Q: How does an antibody grip a site where hydrophobic side chains lie among serines, charged groups and exposed backbone? Covering the greasy parts can also take water away from polar groups, which then need new partners. The target is NADH dehydrogenase subunit E from Halanaerobium, possibly just one domain of it.

Target: MDEIIICVGSSCHLKGAEKVIEIFKEEKAKNNLDNIKISGSFCQGNCTEGVNIEINGQKIEAVNEENAGKIFKKHLLSDQNE

Starting antibody Fv: VH: QVQLQESGPGLVKPSETLSLTCTVSGFPDDFDLDHWVRQAPGKGLEWLGVIALNGNAAYNTPFTSRLTISVDTSKNQFSLKLSSVTAADTAVYYCARQTISGTYHWGQGTLVTVSS VL: EIVLTQSPDFQSVTPKEKVTITCRASQSVSSGVHWYQQKPDQSPKLLIKHATTLQSGIPSRFSGSGSGTDFTLTINSLEAEDAATYYCQQAYSFPYTFGQGTKLEIK

This is the structural model for those sequences.
């Protein structure tokens, strides 16, 4: 079970958390990835460079509408070169 | 249409634990954040803390040693326990649910009096 | 902790006049300020979220402006039902904090 946790605090809302969530839901559906849970939490701080998320415990900062799809594919669809 | 209702004892003795539950109507969203706020009589609003549906919680600094917020997703409820209360904890306690759009839905509030 | 200071603490206002309430944050909160109206024995009512966004059902005489540290709530033509206490809240960084409140009364 893969897990994506997206910061939905007010500062992350201002940085576009809602659009990031939309993109992740679209990628999950497009790729038929029923084993991915996407949920909200908070980062207890500023999202200065963009939206903060966690994918399987790995923290990723500066997520936005422009890079969310690429981040999804890198962490959840690609071969494990990392 | 989200509606919130606080419940619990209106009178608590000093040194005991204040315990409140917020019952929420409607479906929970995995992106909702649940807050507790209080207001002492004649005073302003004070944010106590927040919990996400996954159980992750954060508390205002003065309350970190005596406040616990918890969530029960099966009952669509979240709860507050404040230990070692004094008269200074007498207040109207509000629960609130923050949606992904940043809108807040507030309960009507419940007065809790700390008195012998 | 981000301190929010409202001004004035209290104002007695003639109907139909313009009212301005200010909220100053001790450090930048971007646009992460909300404005609430609270009448006696009621829960707070969200008027403006994220500094400028008027909530559904709130009369258009209410508006918000500002970013960073200085925020303003404006009531362009005060109505009798606008007598209440008004609070700003920063929801930018934990712990979330409220201003001390501004009580408006009708002359």
């Amino acid at each position: 079970m893969d897990e994506i946790i997206i910061c939905v605090g007010s500062s992350c809302h201002l940085k576009g958390a809602e659009k990031v969530i939309e993109i992740f839901k679209e990628e999950k559906a497009k790729n038929n990835l029923d084993n991915i849970k996407i949920s909200g939490s908070f980062c207890q701080g500023n999202c200065t460079e963009g939206v903060n998320i966690e994918i399987n415990g790995q923290k990723i900062e500066a997520v936005n509408e422009e890079n969310a799809g690429k981040i999804f594919k890198k962490h959840l669809l690609s071969d494990q070169n990392e | 249409q989200v509606q919130l209702q606080e419940s619990g004892p209106g009178l608590v003795k000093p040194s005991e634990t204040l315990s409140l539950t917020c019952t929420v109507s409607g479906f929970p969203d995995d992106f909702d954040l649940d807050h507790w706020v209080r207001q002492a009589p004649g005073k302003g609003l004070e944010w106590l803390g927040v919990i996400a549906l996954n159980g992750n919680a954060a508390y205002n600094t003065p309350f970190t040693s005596r406040l616990t917020i918890s969530v029960d997703t099966s009952k669509n409820q979240f709860s507050l326990k404040l230990s070692s209360v004094t008269a200074a904890d007498t207040a109207v306690y509000y629960c609130a649910r923050q949606t992904i759009s940043g809108t807040y839905h507030w309960g009507q509030g419940t007065l809790v009096t700390v008195s012998s | 902790e981000i301190v929010l200071t409202q001004s004035p603490d209290f104002q007695s206002v003639t109907p139909k006049e313009k009212v301005t309430i200010t909220c100053r944050a001790s450090q930048s909160v971007s646009s992460g300020v909300h404005w609430y109206q609270q009448k006696p024995d009621q829960s707070p009512k969200l008027l403006i979220k994220h500094a400028t966004t008027l909530q559904s059902g709130i009369p258009s005489r209410f508006s918000g402006s500002g970013s960073g540290t200085d925020f303003t709530l404006t009531i362009n033509s005060l109505e009798a039902e606008d007598a209440a206490t008004y609070y700003c809240q920063q929801a930018y960084s934990f712990p979330y904090t409220f201003g001390q409140g501004t009580k408006l009364e009708i002359k």

A: It has to match both shape and hydrogen bonding. All structures and binding effects here are computed estimates that only experiments could confirm. H: and L: mark the antibody's heavy and light chains, and target residues have no prefix. Numbering runs sequentially along each chain.

Q: What does H:F31H/H:V50W/H:I100V do to the starting design?

A: Computed binding goes down sharply. H:F31, in CDR-H1, lies against I21 and K25 on a helix and I38, S39 and G40 on a strand. Histidine keeps I21 and hydrogen-bonds to K25 but leaves the strand. The pose shifts, and H:D30 loses its backbone bond to G40. The more polar ring may be responsible, though the bulky tryptophan against F42 or the shorter valine could contribute.

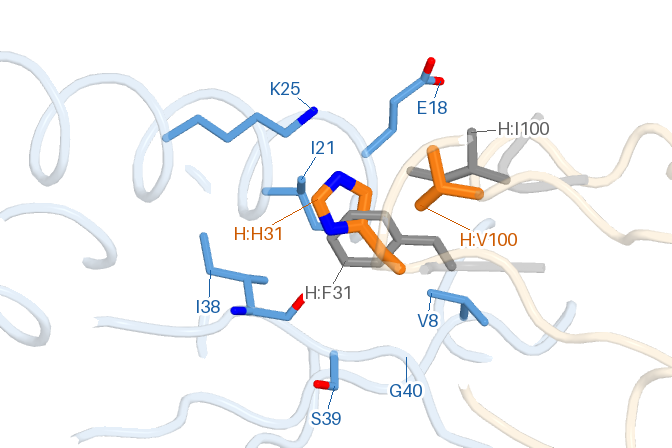
H:F31H and H:I100V near V8, I21 and K25, with old side chains gray, new ones orange and target residues blue. Each close-up shows one of several predicted models, with close polar atoms joined by dashes; the discussion ignores those that don't recur across predictions.

Q: What about H:S101H/L:S31V?

A: The predicted effect is about neutral. In CDR-H3, histidine trades a backbone hydrogen bond with H13 for a bond to E18, while valine in CDR-L1 makes fuller contact with L14. Gains and losses may cancel, and the starting design stays.

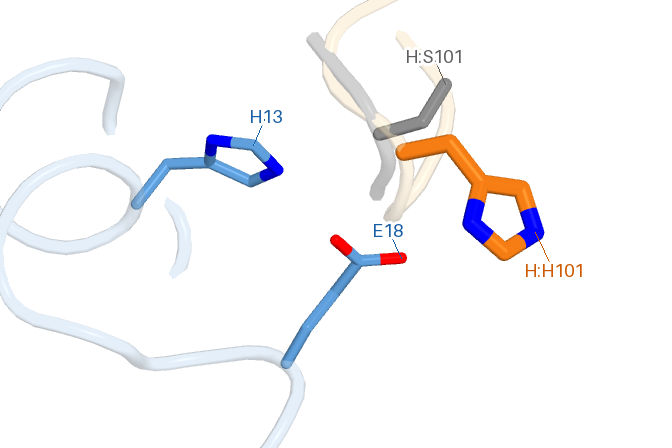
H:S101H beside H13 and E18.

Q: And H:D30L/L:Y92L?

A: Computed binding hardly moves, so neither is kept. H:L30 preserves the contact with S39 and the bond to G40, which joins two backbones and needs no aspartate. L:L92 touches S11 as tyrosine does.

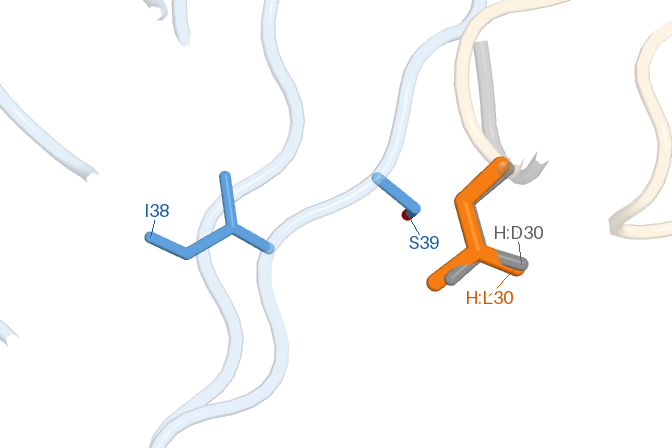
H:D30L beside I38 and S39.

Q: How does the mutant H:L33Y/L:G32H/L:F94S fare?

A: The modelled interaction gets much weaker. Tyrosine bonds to the V8 backbone but gives up S41, histidine rests against S10, S11 and L14, and serine in CDR-L3 loses the ring's contact with F42. With so much new contact, the size of the drop has no clear explanation.

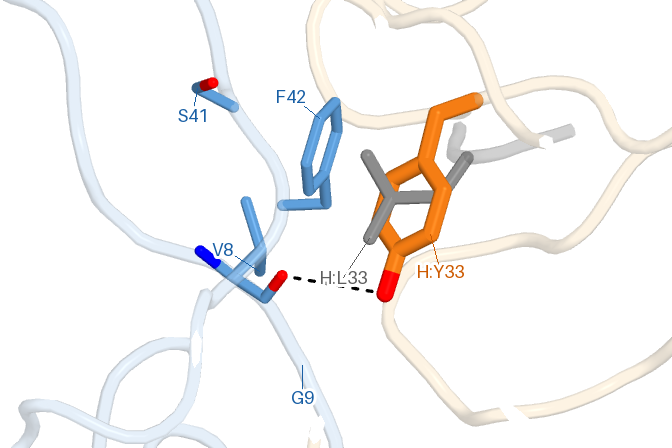
H:L33Y among V8, G9, S41 and F42.

Q: What happens with H:S101N/L:F94A?

A: The modelled interaction is essentially unchanged, and the starting design remains. Asparagine keeps the backbone bond to H13. Alanine loses F42 but forms a backbone bond with C43, and elsewhere bonds to S10 appear as contacts with S41 disappear. The ring of L:F94 therefore seems dispensable.

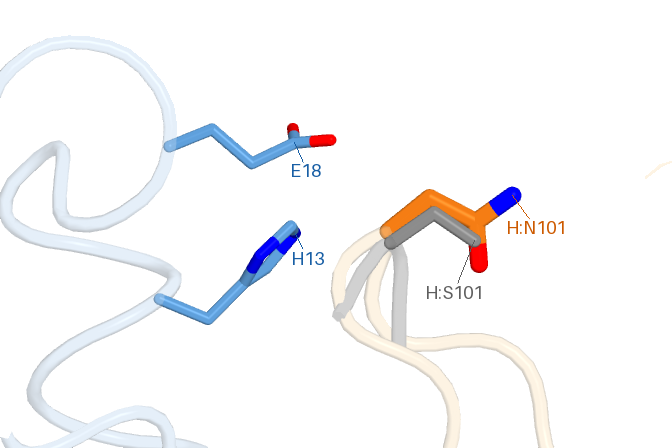
H:S101N near H13 and E18.

Q: What comes of L:G32V/L:F94L?

A: Computed binding goes up, making this the best design so far. Glycine only grazes the target, whereas valine settles against S10 and S11. Leucine retains F42 and reaches Q44. S10 loses its bond to L:A91 but gains H:Q98 and L:H34 as partners, and its backbone bonds to L:H50. These moderate-sized aliphatic groups may seat the polar patch better, though their effects cannot be separated.

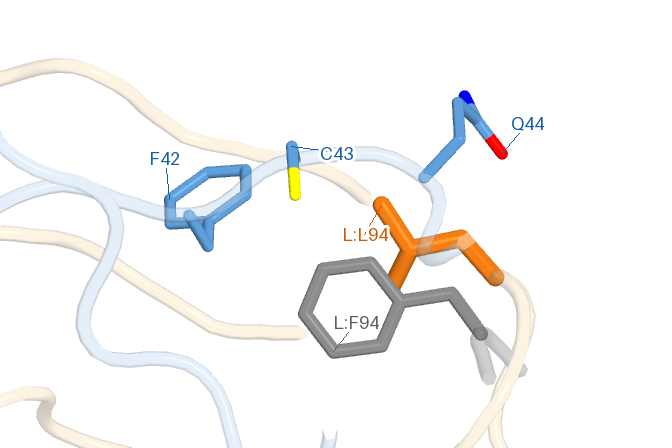
L:F94L beside F42, C43 and Q44.

Q: Building on that, what does H:F31S/H:L33G/H:G102R do?

A: The predicted effect is strongly negative. No reliable pose emerges, so the new contacts are unknown. The substitutions strip away side chains that cover V8, I21 and F42 and put a large charged group near H13, and either change could hurt.

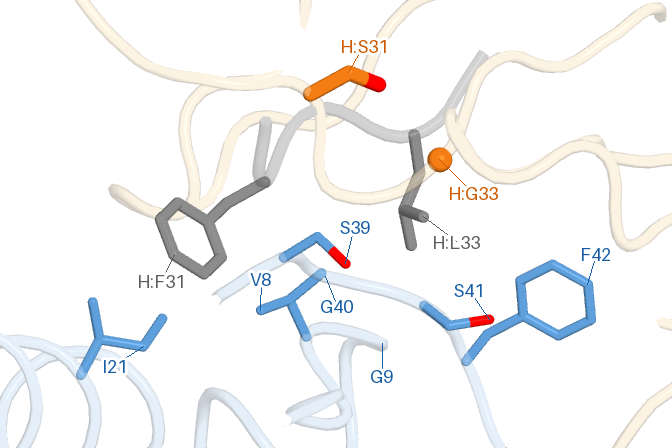
H:F31S and H:L33G laid onto the earlier design's pose, near V8, I21 and F42.

Q: And H:A52D/L:S31L?

A: Computed binding stays about level, and the pair is set aside. Aspartate in CDR-H2 gives up alanine's contact with F42 and hydrogen-bonds to S41, while H:N56 loses both those residues. H:N54 gains bonds to K37 and S39, and leucine meets L14. It looks like an even exchange.

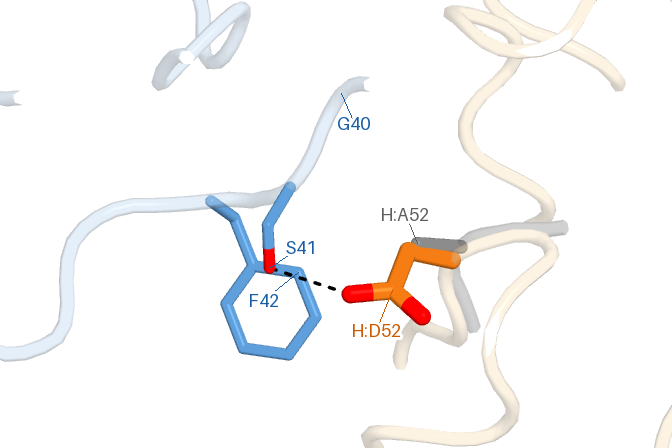
H:A52D beside G40, S41 and F42.

Q: How does H:A52L/L:Y92S compare?

A: The modelled interaction gets weaker. Leucine extends to V8 and G40, but H:D30 loses its backbone bond to G40 and H:L33 loses V8, suggesting that the added bulk displaces its neighbours. Serine also gives up the contact that L:Y92 makes with N46 in the best design so far.

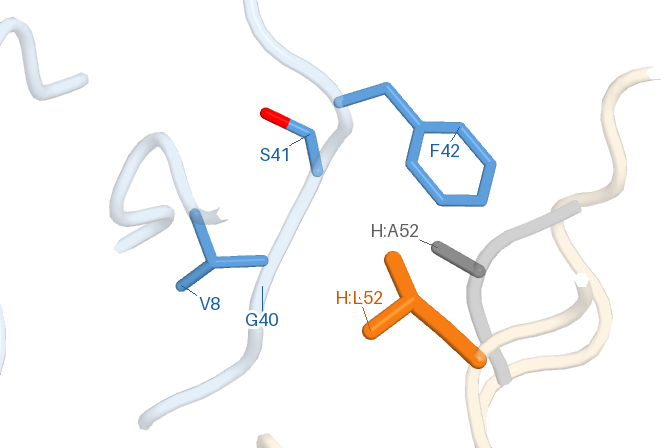
H:A52L among V8, G40, S41 and F42.

Q: What about H:D29S/H:A58R/H:I100P?

A: Here the predicted effect is negative. Proline keeps the backbone bond to H13 but loses isoleucine's contacts with V8, E18 and I21. Arginine touches F42 as alanine does, although H:A52 slips off that ring. Either loss might matter, whereas neither H:D29 nor its replacement steadily touches the target.

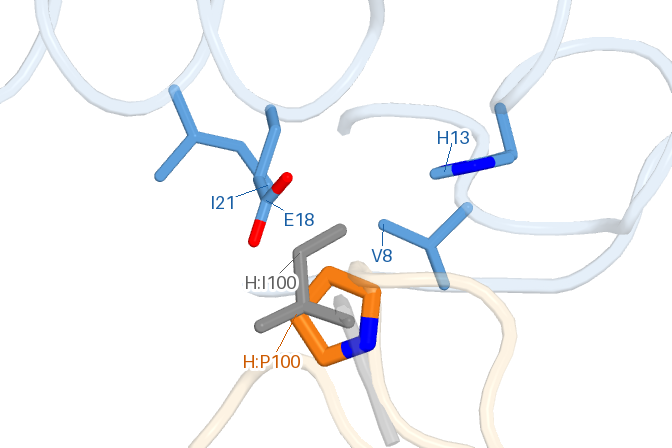
H:I100P near V8, H13, E18 and I21.

Q: What does H:N54D/L:Y96F give?

A: Computed binding goes down. Aspartate turns a glancing contact into a hydrogen bond with S41, and neither L:Y96 nor the phenylalanine holds the target steadily. The contacts do not explain the decline.

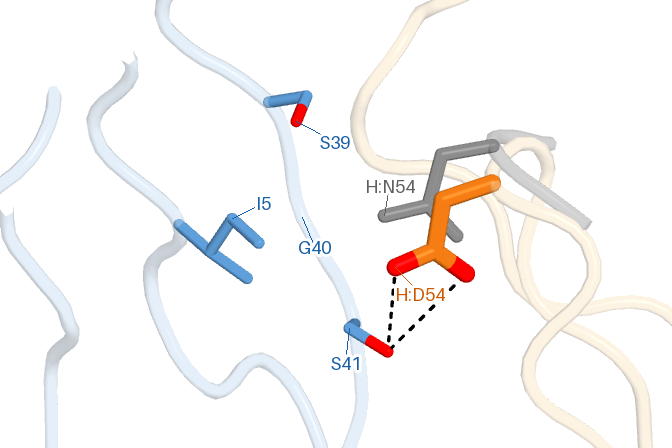
H:N54D near I5, S39, G40 and S41.

Q: And H:L53V/H:N56R?

A: The modelled interaction gets stronger, and both substitutions are carried forward. In CDR-H2, asparagine's contacts with S41 and F42 give way to a salt bridge between arginine and the target's E54. That long, positive side chain is the likelier contributor, since valine only brushes G40, but neither is tested alone.

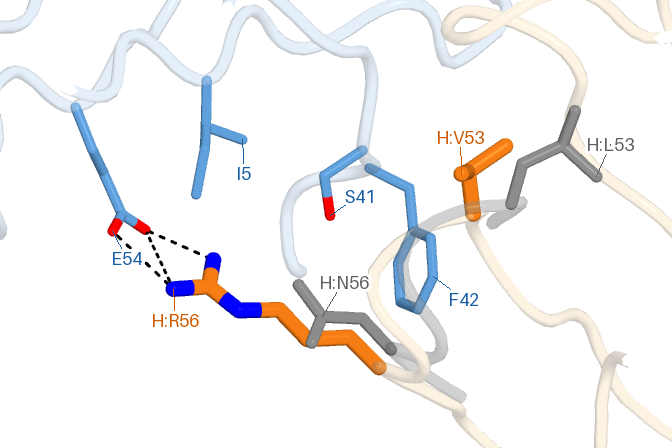
H:N56R and H:L53V with S41, F42 and E54.

Q: From there, how does H:F31H/L:V32I/L:L94I fare?

A: Computed binding goes far down. Histidine holds only I21 and S39 of phenylalanine's broad patch. L:I32 exchanges S11 for L14, and L:I94 loses Q44. The E54 salt bridge and the bond from H:Q98 to S10 also vanish, so the cost may be spread across the interface.

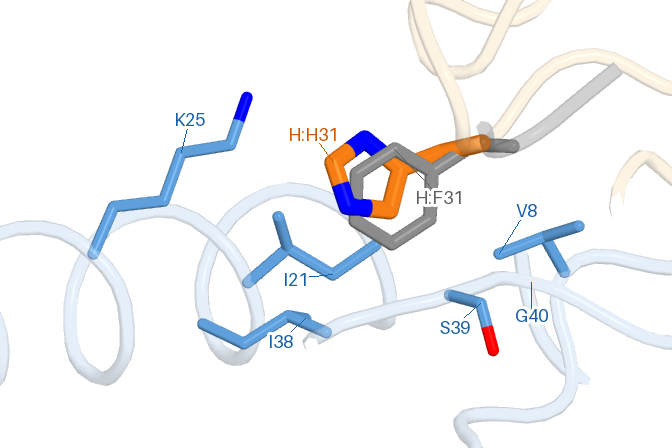
H:F31H among V8, I21, K25, I38 and S39.

Q: What happens with H:F31Q/H:R56L/L:H50Y?

A: This mutant has a large negative predicted effect. Glutamine bonds to K25 and the I38 backbone but leaves V8, S39 and G40. Leucine touches F42 and cannot form the salt bridge. Tyrosine in CDR-L2 keeps H13 and L14 but loses the S10 bond, as do H:Q98 and H:Y104. The new polar contacts apparently cannot repay these losses.

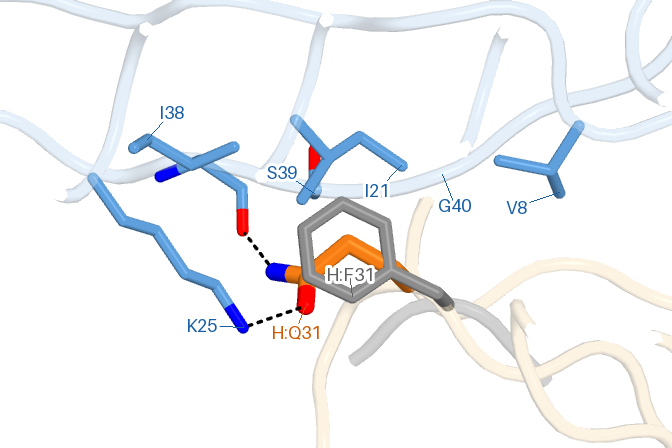
H:F31Q among V8, I21, K25 and I38.

Q: And H:A52D/H:A57T/H:I100V?

A: The predicted effect is positive, and all three are kept. Aspartate again bonds to S41 as H:N54 engages K37 and S39. Threonine, like alanine, only skims F42, and valine keeps the backbone bond to H13 while losing E18 and I21. Unlike the earlier neutral mutant with H:A52D, this one has no bond from H:N56 to S41 to lose. That may explain the gain, but no substitution is isolated.

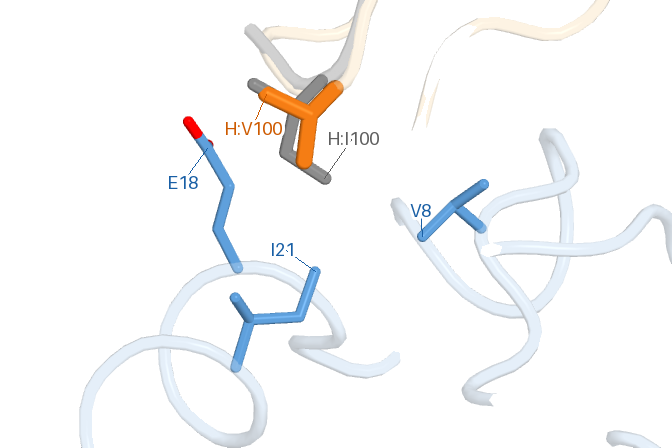
H:I100V near V8, E18 and I21.

Q: Which design is best overall?

A: That one, whose modelled interaction is far stronger than the starting design's. It carries H:A52D/H:L53V/H:N56R/H:A57T/H:I100V and L:G32V/L:F94L.

Final sequences: VH: QVQLQESGPGLVKPSETLSLTCTVSGFPDDFDLDHWVRQAPGKGLEWLGVIDVNGRTAYNTPFTSRLTISVDTSKNQFSLKLSSVTAADTAVYYCARQTVSGTYHWGQGTLVTVSS VL: EIVLTQSPDFQSVTPKEKVTITCRASQSVSSVVHWYQQKPDQSPKLLIKHATTLQSGIPSRFSGSGSGTDFTLTINSLEAEDAATYYCQQAYSLPYTFGQGTKLEIK

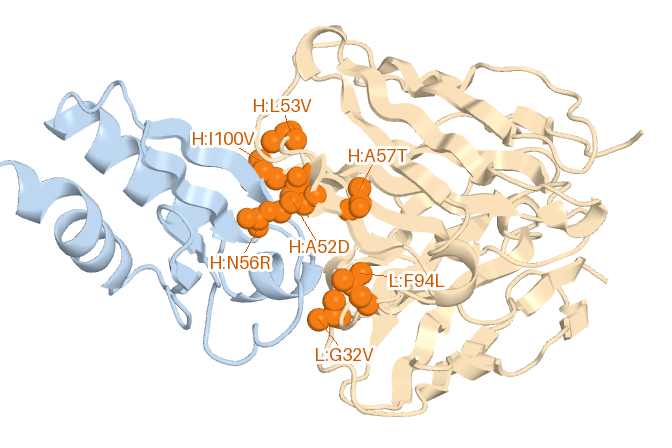
The final complex, with the target pale blue, the antibody pale orange and side chains that differ from the start as orange spheres.

Q: So what does this target want from a binder?

A: The predictions favor a hydrophobic centre, with phenylalanine at H:31 spanning V8, I21 and the strand from I38 to G40, and leucine at H:33 against V8 and F42. Every mutant replacing either loses much computed binding, though always alongside other substitutions. Modest aliphatic side chains suit L:32, by S10 and S11, and L:94, by F42.

Around that centre, they favor matched polar partners: arginine at H:56 for E54, aspartate at H:52 for S41 when that arginine is present, asparagine at H:54 for K37 and S39, and H:Q98, H:Y104, L:H34 and L:H50 around S10. H:30 and H:101 bond through their backbones and appear more tolerant. The predictions argue against small or polar residues at H:31 and, more tentatively, against hydrophobic bulk at H:52 and proline at H:100.